# Substitutions in an antibody Fv against an AraC/XylS-type helix-turn-helix protein

The target was an HTH AraC/XylS-type domain-containing protein from Roseateles, and the sequence used may be just one domain of it. Its site comprised several helical stretches and adjoining loop residues, mixing charged and hydrophobic side chains.

Target sequence: MCKLAQELSLHPVYLARAFCSHFRCSPGDFARQHRLQRAAKLLAHSRLSLSEVALDCGFFDQPHLSRTFRARFGMTPGEYRVRAG

Starting Fv: VH: QVQLVQSGAEVKKPGSSVKVSCKASGGTLKRYSVGWVRQAPGQGLEWVGSVYVLSGTPNYARKFQGRVTITADKSSNIAYMELTSLRFEDTAVYYCARQVVQPFSAGGLPIERGMGVWGQGTTVTVSS VL: QSALTQPPSASGSPGQSVTISCTGTYNDVGRLIFVSWYQQHAGKVPKLMIFEDDERPSGVPDRFSGSKSGNTASLTVSGLQAEDEADYYCSSSLDEGAAWVFGGGTKLTVL

A model of the two together, with the target as the first chain:
Amino acid sequence: MCKLAQELSLHPVYLARAFCSHFRCSPGDFARQHRLQRAAKLLAHSRLSLSEVALDCGFFDQPHLSRTFRARFGMTPGEYRVRAG
Amino acid sequence: QVQLVQSGAEVKKPGSSVKVSCKASGGTLKRYSVGWVRQAPGQGLEWVGSVYVLSGTPNYARKFQGRVTITADKSSNIAYMELTSLRFEDTAVYYCARQVVQPFSAGGLPIERGMGVWGQGTTVTVSS
Amino acid sequence: QSALTQPPSASGSPGQSVTISCTGTYNDVGRLIFVSWYQQHAGKVPKLMIFEDDERPSGVPDRFSGSKSGNTASLTVSGLQAEDEADYYCSSSLDEGAAWVFGGGTKLTVL
Repeated sequence: MCKLAQELSLHPVYLARAFCSHFRCSPGDFARQHRLQRAAKLLAHSRLSLSEVALDCGFFDQPHLSRTFRARFGMTPGEYRVRAG
Repeated sequence: QVQLVQSGAEVKKPGSSVKVSCKASGGTLKRYSVGWVRQAPGQGLEWVGSVYVLSGTPNYARKFQGRVTITADKSSNIAYMELTSLRFEDTAVYYCARQVVQPFSAGGLPIERGMGVWGQGTTVTVSS
Repeated sequence: QSALTQPPSASGSPGQSVTISCTGTYNDVGRLIFVSWYQQHAGKVPKLMIFEDDERPSGVPDRFSGSKSGNTASLTVSGLQAEDEADYYCSSSLDEGAAWVFGGGTKLTVL
């Protein structure tokens, strides 16, 4: 998995190719991990709507962000924003 | 609800050009790409290309490179596809669709996430 | 020729399950990243049924399911109904988005 890429906060494109080639993870797995980290950052540090966060991070829509985010963090994006703020 | 409305049917001669428009209503194209897909009579779907509306950055299928130009006007919520040097085999229904794809230059991975909203299609007929 | 191979046809009786495959045809290019599936009834516009391998948009019944293993994606239609008779297309951005392609399509017949 692409855990190291999450910790380094580097440009996703370069990191996806170099990291997943080295550690043999798929570009899809990397994309799934990276967008959640981007979403958490935007929820904590911006006033973008949840729909805007979803699209800026590459989720299909807000419901897609919400169920993916809840599965990983145990709470909704809205709840996360309140606690982070 | 977002709707994509395309320009009307076109009849063109070989060697000419066609420009098809795709206008969104009830929502924005700004954070999306607009993809173009064609379907020749009795045939399957064929991806032509796309444009990321915010930056205007296009992506074209290799088959159409050099003959297609895909653009967008984010302020008017309209995307365009222009195909030049038309041939008989370009006869098809041309669809636009709203697509969640971001180019590398916008900090995204250009990985398909689906075309959830489709225009009604524009029939382009190339005949002499 | 498409880089994504689908069987040209599939069939099943009402209530059965049918699975449609979608396989990349190039060794290095054929690694599927995210796969989407589209349904198209005759004379209609395509409709997105599955995105990102196995996600359903709102309004798509859960009898439509997607999966991917290696270089092959599958769409399974369970509890087959007459209105499922349509053409089905897979789509993918191959290998880090270097190619964006549709499969050749599968005509699903409900017997």

Residues are numbered sequentially along each chain, without an antibody numbering scheme. All structures and changes in binding were predicted by computation, and none was observed experimentally. Each mutant was built from, and compared with, the best design so far, called the template.

## The CDR loops around the site

The first mutant combined heavy-chain L to D at position 109 and R to P at 113 with light-chain F to S at 34 and E to I at 55. L109 had grazed target V13, R113 had hydrogen-bonded to the target G58 backbone, F34 had rested on target G28, A31 and R32, and E55 had formed a salt bridge with target R67. The mutant came out far behind in the prediction. It had no reliable pose, perhaps because both packing and charge pairing were removed.

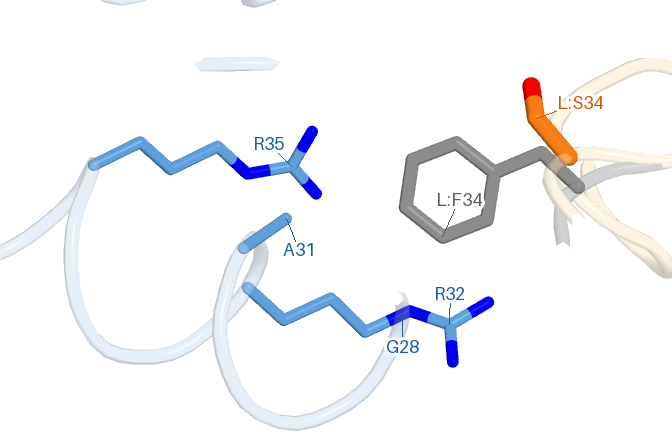
Light-chain F to S at 34, overlaid on the template's pose near target G28, A31 and R32, with the old side chain gray, the new one orange and target residues blue. Each close-up shows one of several predicted models, with close polar atoms joined by dashes; a bond that most other predictions lack is treated as absent in the text.

Heavy-chain R to S at position 31, Y to H at 32 and I to M at 111 were joined by light-chain E to Y at 52. R31 had paired with target D56, Y32 had lain against target L55, I111 had brushed target A31, and E52 had paired with target R35. The calculation strongly disfavored this mutant. No dependable complex emerged, and the loss of charged partners on both chains was a plausible cause.

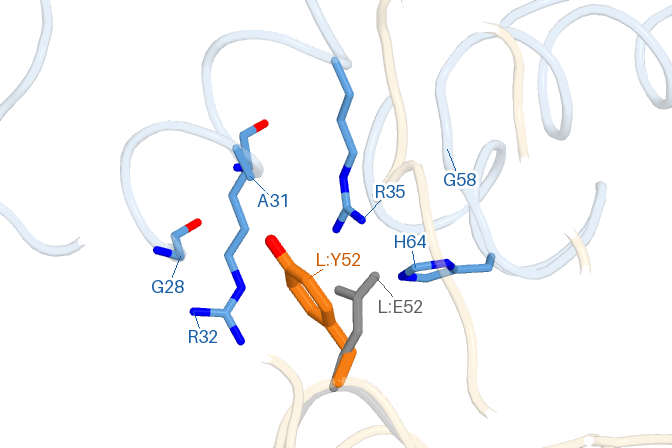
Light-chain E to Y at 52, overlaid on the template's pose near target R32 and R35.

Next came heavy-chain R to Y at position 31 and V to K at 100, with light-chain E to D at 55. Besides the salt bridges of R31 and E55, this involved V100, which had sat on target G58 and F60. The mutant was predicted to bind much more weakly. Its placement was uncertain, though a charged lysine would probably suit that nonpolar patch poorly.

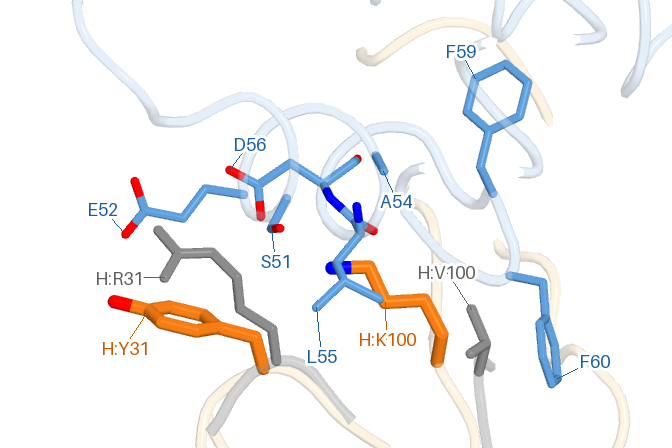
Heavy-chain R to Y at 31 and V to K at 100, overlaid on the template's pose near target L55, D56 and F60.

Another mutant carried heavy-chain V to Q at position 100, Q to F at 102 and L to P at 109, plus light-chain E to Q at 55. V100 had covered target G58 and F60, Q102 had lacked a steady contact, L109 had skimmed target V13, and E55 had paired with target R67. It was far inferior by the score. With no trustworthy pose, a polar group beside F60 and a neutralized salt bridge were only suspects.

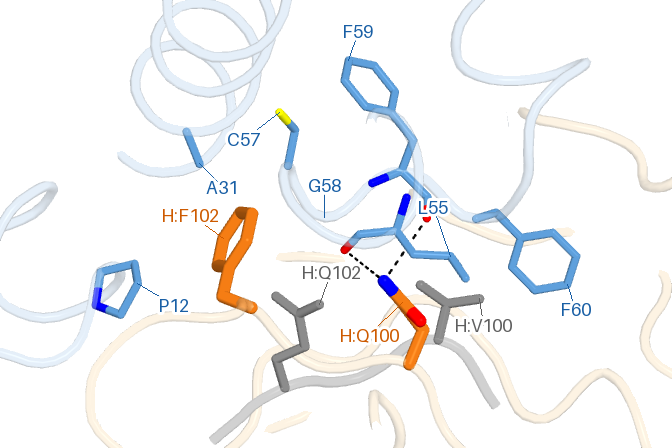
Heavy-chain Q to F at 102 and V to Q at 100, with target A31, G58 and F60.

## CDR-H3 beside target R35

Heavy-chain R to N at position 113 was made alone. The arginine had packed and hydrogen-bonded against target G58 while lying near the positive charge of target R35. The mutant was expected to be a stronger binder and became the template. N113 made only glancing contact with R35 and G58. Light-chain E52 gained a salt bridge to target R32, while light-chain F34 left target G28. Relief from charge repulsion probably outweighed the lost hydrogen bond.

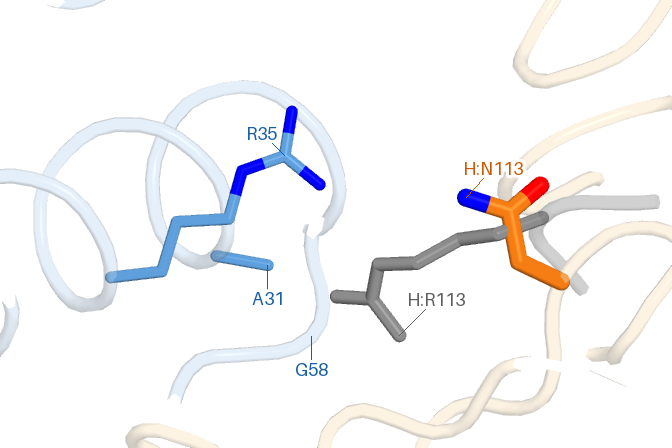
Heavy-chain R to N at 113, with target A31, R35 and G58.

## CDR-H1, CDR-L1 and the light-chain framework

Heavy-chain R to L at position 31 and P to A at 103 were combined with light-chain F to G at 51. In the new template, R31 had paired with target E52 and D56, P103 had grazed target D56, and framework F51 had pressed against target F60 and H64. The mutant fell far behind in the prediction. It could not be placed reliably; leucine cannot pair with acids, and glycine has no side chain to pack.

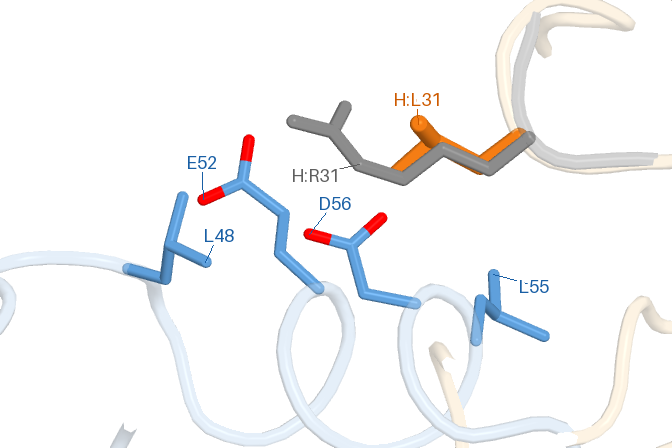
Heavy-chain R to L at 31, overlaid on the template's pose near target E52, L55 and D56.

Heavy-chain R to P at position 31 and L to E at 109 accompanied light-chain I to P at 33 and F to W at 51. R31 and F51 had the contacts just described, L109 had leaned on target V13, and I33 had brushed target P27 and G28. This combination was expected to be a much weaker binder. No credible pose was found, and the four effects could not be separated.

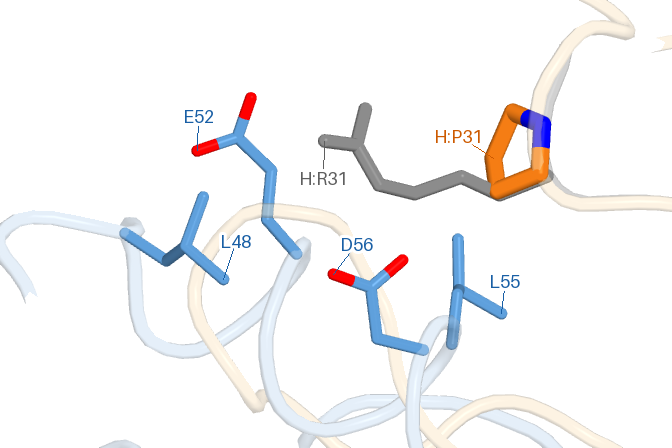
Heavy-chain R to P at 31, overlaid on the template's pose near target E52, L55 and D56.

Light-chain F to V at position 51 altered only the residue lying on target F60 and H64. The calculation disfavored it by a wide margin. Valine still reached F60 but lost H64. Light-chain E52 and P57 picked up contacts with H64 and F60 respectively, and light-chain K68 came near the like-charged target R32. A small branched side chain apparently could not replace the flat ring.

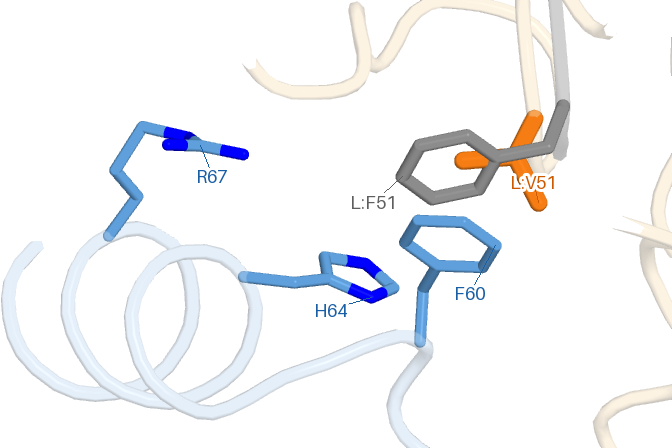
Light-chain F to V at 51, with target F60, H64 and R67.

Three light-chain substitutions followed: R to F at position 31, F to V at 34 and F to W at 51. The old residues had touched target P27, target R32, and target F60 and H64, respectively. Predicted binding was far weaker. The pose was unresolved, leaving it unclear which reshaped contact mattered.

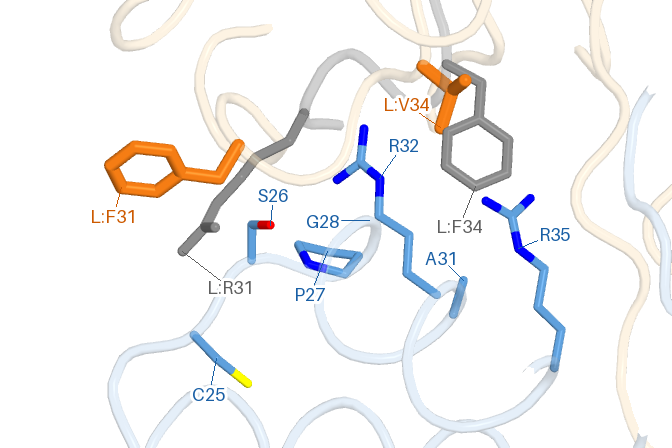
Light-chain R to F at 31 and F to V at 34, overlaid on the template's pose near target P27, A31 and R32.

Light-chain F to W at position 51 was then made alone, enlarging the ring against target F60 and H64. It was greatly inferior by the score. No reliable pose remained, so this substitution could have sufficed to set back both earlier mutants containing it. Taken with valine, it suggested a space closely fitted to phenylalanine.

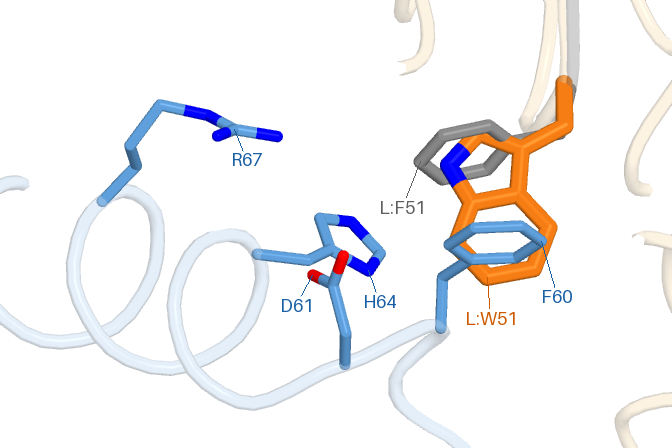
Light-chain F to W at 51, overlaid on the template's pose near target F60 and H64.

## CDR-H3 and the neighboring loops

Heavy-chain L to I at position 109 reshaped a side chain that had rested on target V13. The mutant came out about level in the prediction, and the template was kept. Isoleucine made no lasting target contact, suggesting that the leucine's packing had contributed little.

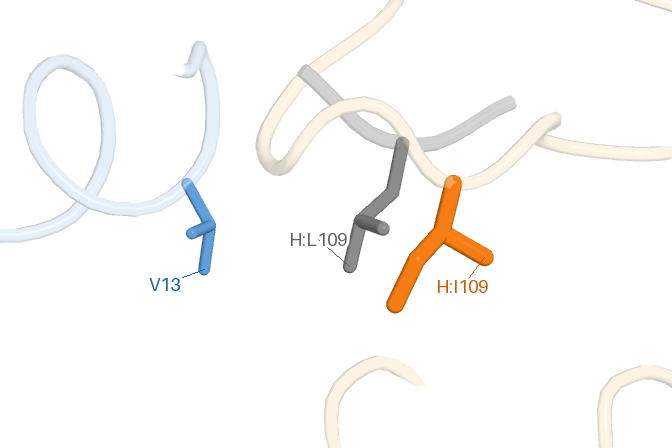
Heavy-chain L to I at 109, with target V13.

Heavy-chain Y to M at position 32 and Q to W at 102 were tried with light-chain E to K at 52. Y32 had touched target L55, Q102 had hydrogen-bonded to the target A31 backbone and lain against target R35, and E52 had paired with target R32 and R35. The calculation heavily disfavored the mutant. It lacked a dependable pose. Lysine facing arginines was a likely liability, although it was not tested alone.

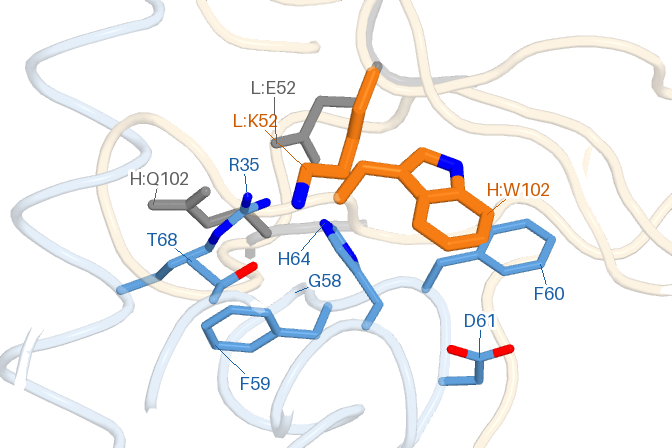
Heavy-chain Q to W at 102 and light-chain E to K at 52, overlaid on the template's pose near target R35, G58 and F60.

Heavy-chain L to P at position 109 came with light-chain E to D at 96 and W to Y at 100. L109 had contacted target V13, E96 had paired with target R17, and W100 had no steady partner. This mutant was predicted to bind more tightly, and all three substitutions entered the template.

The P109 backbone hydrogen-bonded to target H11, and the residue packed against target Y14. Light-chain D96 only brushed R17, but its neighbor D95 took over the salt bridge, while Y100 stayed out of steady contact. Heavy-chain I111 reached target V13, and heavy-chain V100 left target G58. The loops may have settled more favorably, but no single substitution could be credited. The same proline had appeared in an earlier disfavored mutant, so its companions probably mattered.

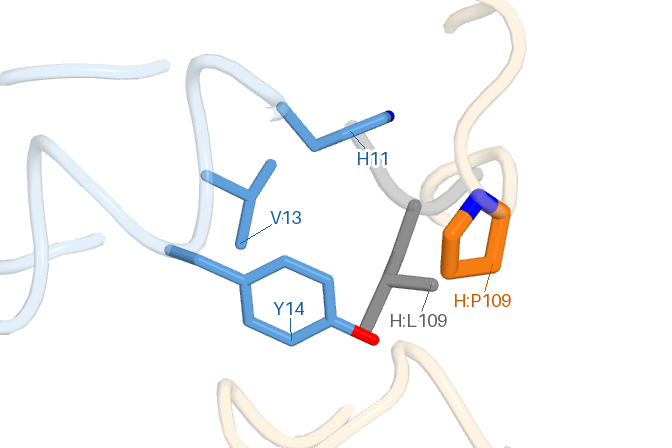
Heavy-chain L to P at 109, with target H11, V13 and Y14.

## CDR-L2 and target R32 and R35

Light-chain E to Q at position 52 removed the charge from a residue that had paired with target R32 and R35. The mutant was expected to be a far weaker binder. No convincing pose survived. Because glutamine is nearly the same size as glutamate, the negative charge seemed to be what counted, consistent with the earlier tyrosine and lysine mutants.

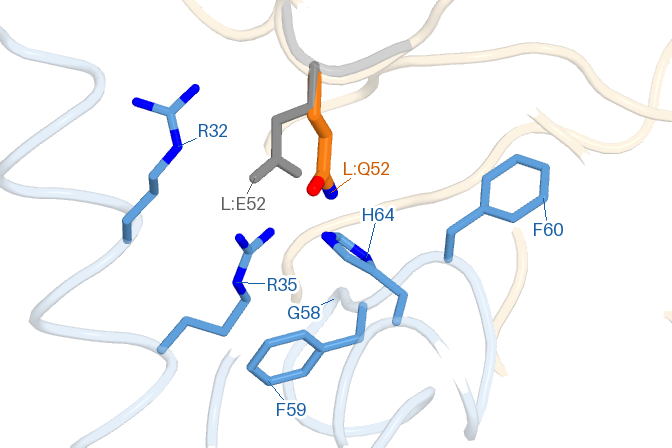
Light-chain E to Q at 52, overlaid on the template's pose near target R32 and R35.

Light-chain D to F at position 53 replaced another salt-bridge partner of target R32. The mutant was inferior by the score, though less severely. Phenylalanine merely grazed R32, so this acid probably played a supporting role beside light-chain E52.

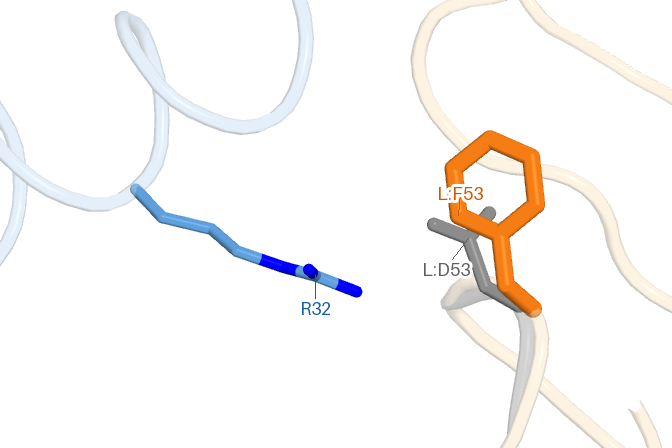
Light-chain D to F at 53, with target R32.

## Around target P27 and F60

Heavy-chain F to Y at position 104 was combined with light-chain R to Y at 31, F to L at 34 and D to E at 95. F104 had lain on target H11, P12 and H34, and R31 had touched target P27 and hydrogen-bonded to the target C25 backbone. F34 had covered target A31 and R32, while D95 had paired with target R17. The mutant came out far behind in the prediction.

Y104 shifted to target V13 and Y31 to target S26. L34 scarcely reached R32, and E95 kept its packing but lost the salt bridge. Heavy-chain Q102 lost its hydrogen bond to A31, and light-chain E52 its pairing with R32. These conservative-looking changes and the arginine replacement together seemed to have loosened the interface broadly.

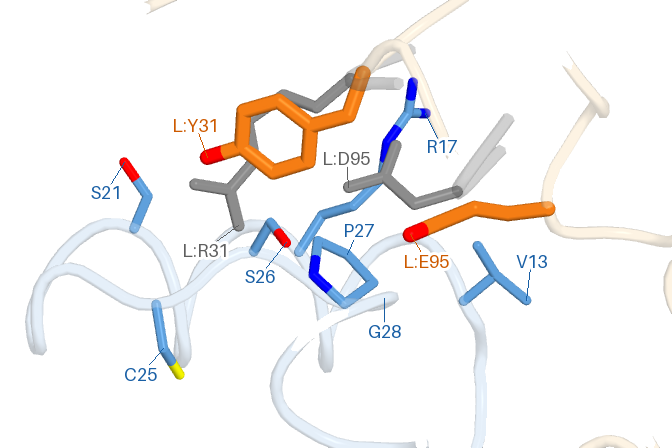
Light-chain R to Y at 31 and D to E at 95, with target R17, C25, S26 and P27.

Four heavy-chain substitutions were made together: P to I at position 103, G to D at 108, N to Y at 113 and G to L at 116. The old residues had only lightly touched target D56, H11, R35 and G58, and F60, respectively. The calculation favored the mutant, and it became the template.

Y113 hydrogen-bonded to the backbone of target G58 and F60, and both Y113 and L116 packed against F60. I103 brushed target H34, while D108 had no steady partner. Heavy-chain Q102 gained a hydrogen bond to target R35, and heavy-chain F104 traded target H11 and P12 for A31. Fuller burial of F60, without restoring a positive charge near R35, plausibly explained the gain, though no substitution was isolated.

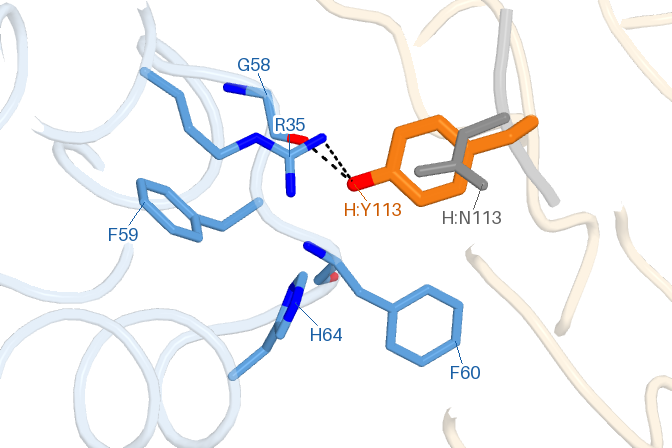
Heavy-chain N to Y at 113, with target R35, G58 and F60.

## The resulting interface

That mutant was the best design overall, with a confidently modelled interface and much tighter predicted binding than the starting Fv. It carried heavy-chain I103, D108, P109, Y113 and L116, and light-chain D96 and Y100.

Final Fv: VH: QVQLVQSGAEVKKPGSSVKVSCKASGGTLKRYSVGWVRQAPGQGLEWVGSVYVLSGTPNYARKFQGRVTITADKSSNIAYMELTSLRFEDTAVYYCARQVVQIFSAGDPPIEYGMLVWGQGTTVTVSS VL: QSALTQPPSASGSPGQSVTISCTGTYNDVGRLIFVSWYQQHAGKVPKLMIFEDDERPSGVPDRFSGSKSGNTASLTVSGLQAEDEADYYCSSSLDDGAAYVFGGGTKLTVL

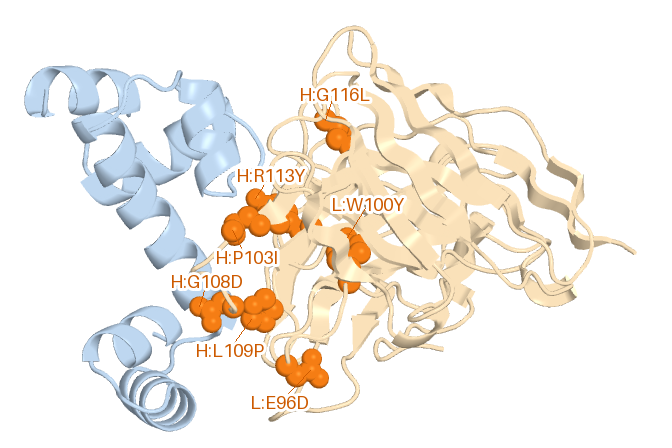
The whole final complex, with the target pale blue, the binder pale orange and side chains that differ from the start as orange spheres.

The predictions favored a hydrophobic enclosure around target F60, built from heavy-chain V100, Y113 and L116 and light-chain L48 and F51. They also favored acids facing the target's arginines: light-chain E52 against R32 and R35, supported by D53 against R32. Single substitutions gave the firmest support to light-chain F51, E52 and D53, and to a neutral residue at heavy-chain 113.

Other contacts were retained but changed only in combinations. Light-chain E55 paired with target R67, heavy-chain R31 with target E52 and D56, and heavy-chain Y32 rested on target L55. The target helix around A31 took aromatic packing from light-chain F34 and heavy-chain F104, and hydrogen bonding from heavy-chain Q102.

By these predictions, a binder should avoid positive charge beside target R35, keep the acids at light-chain 52 and 53, and neither shrink nor enlarge the phenylalanine at light-chain 51.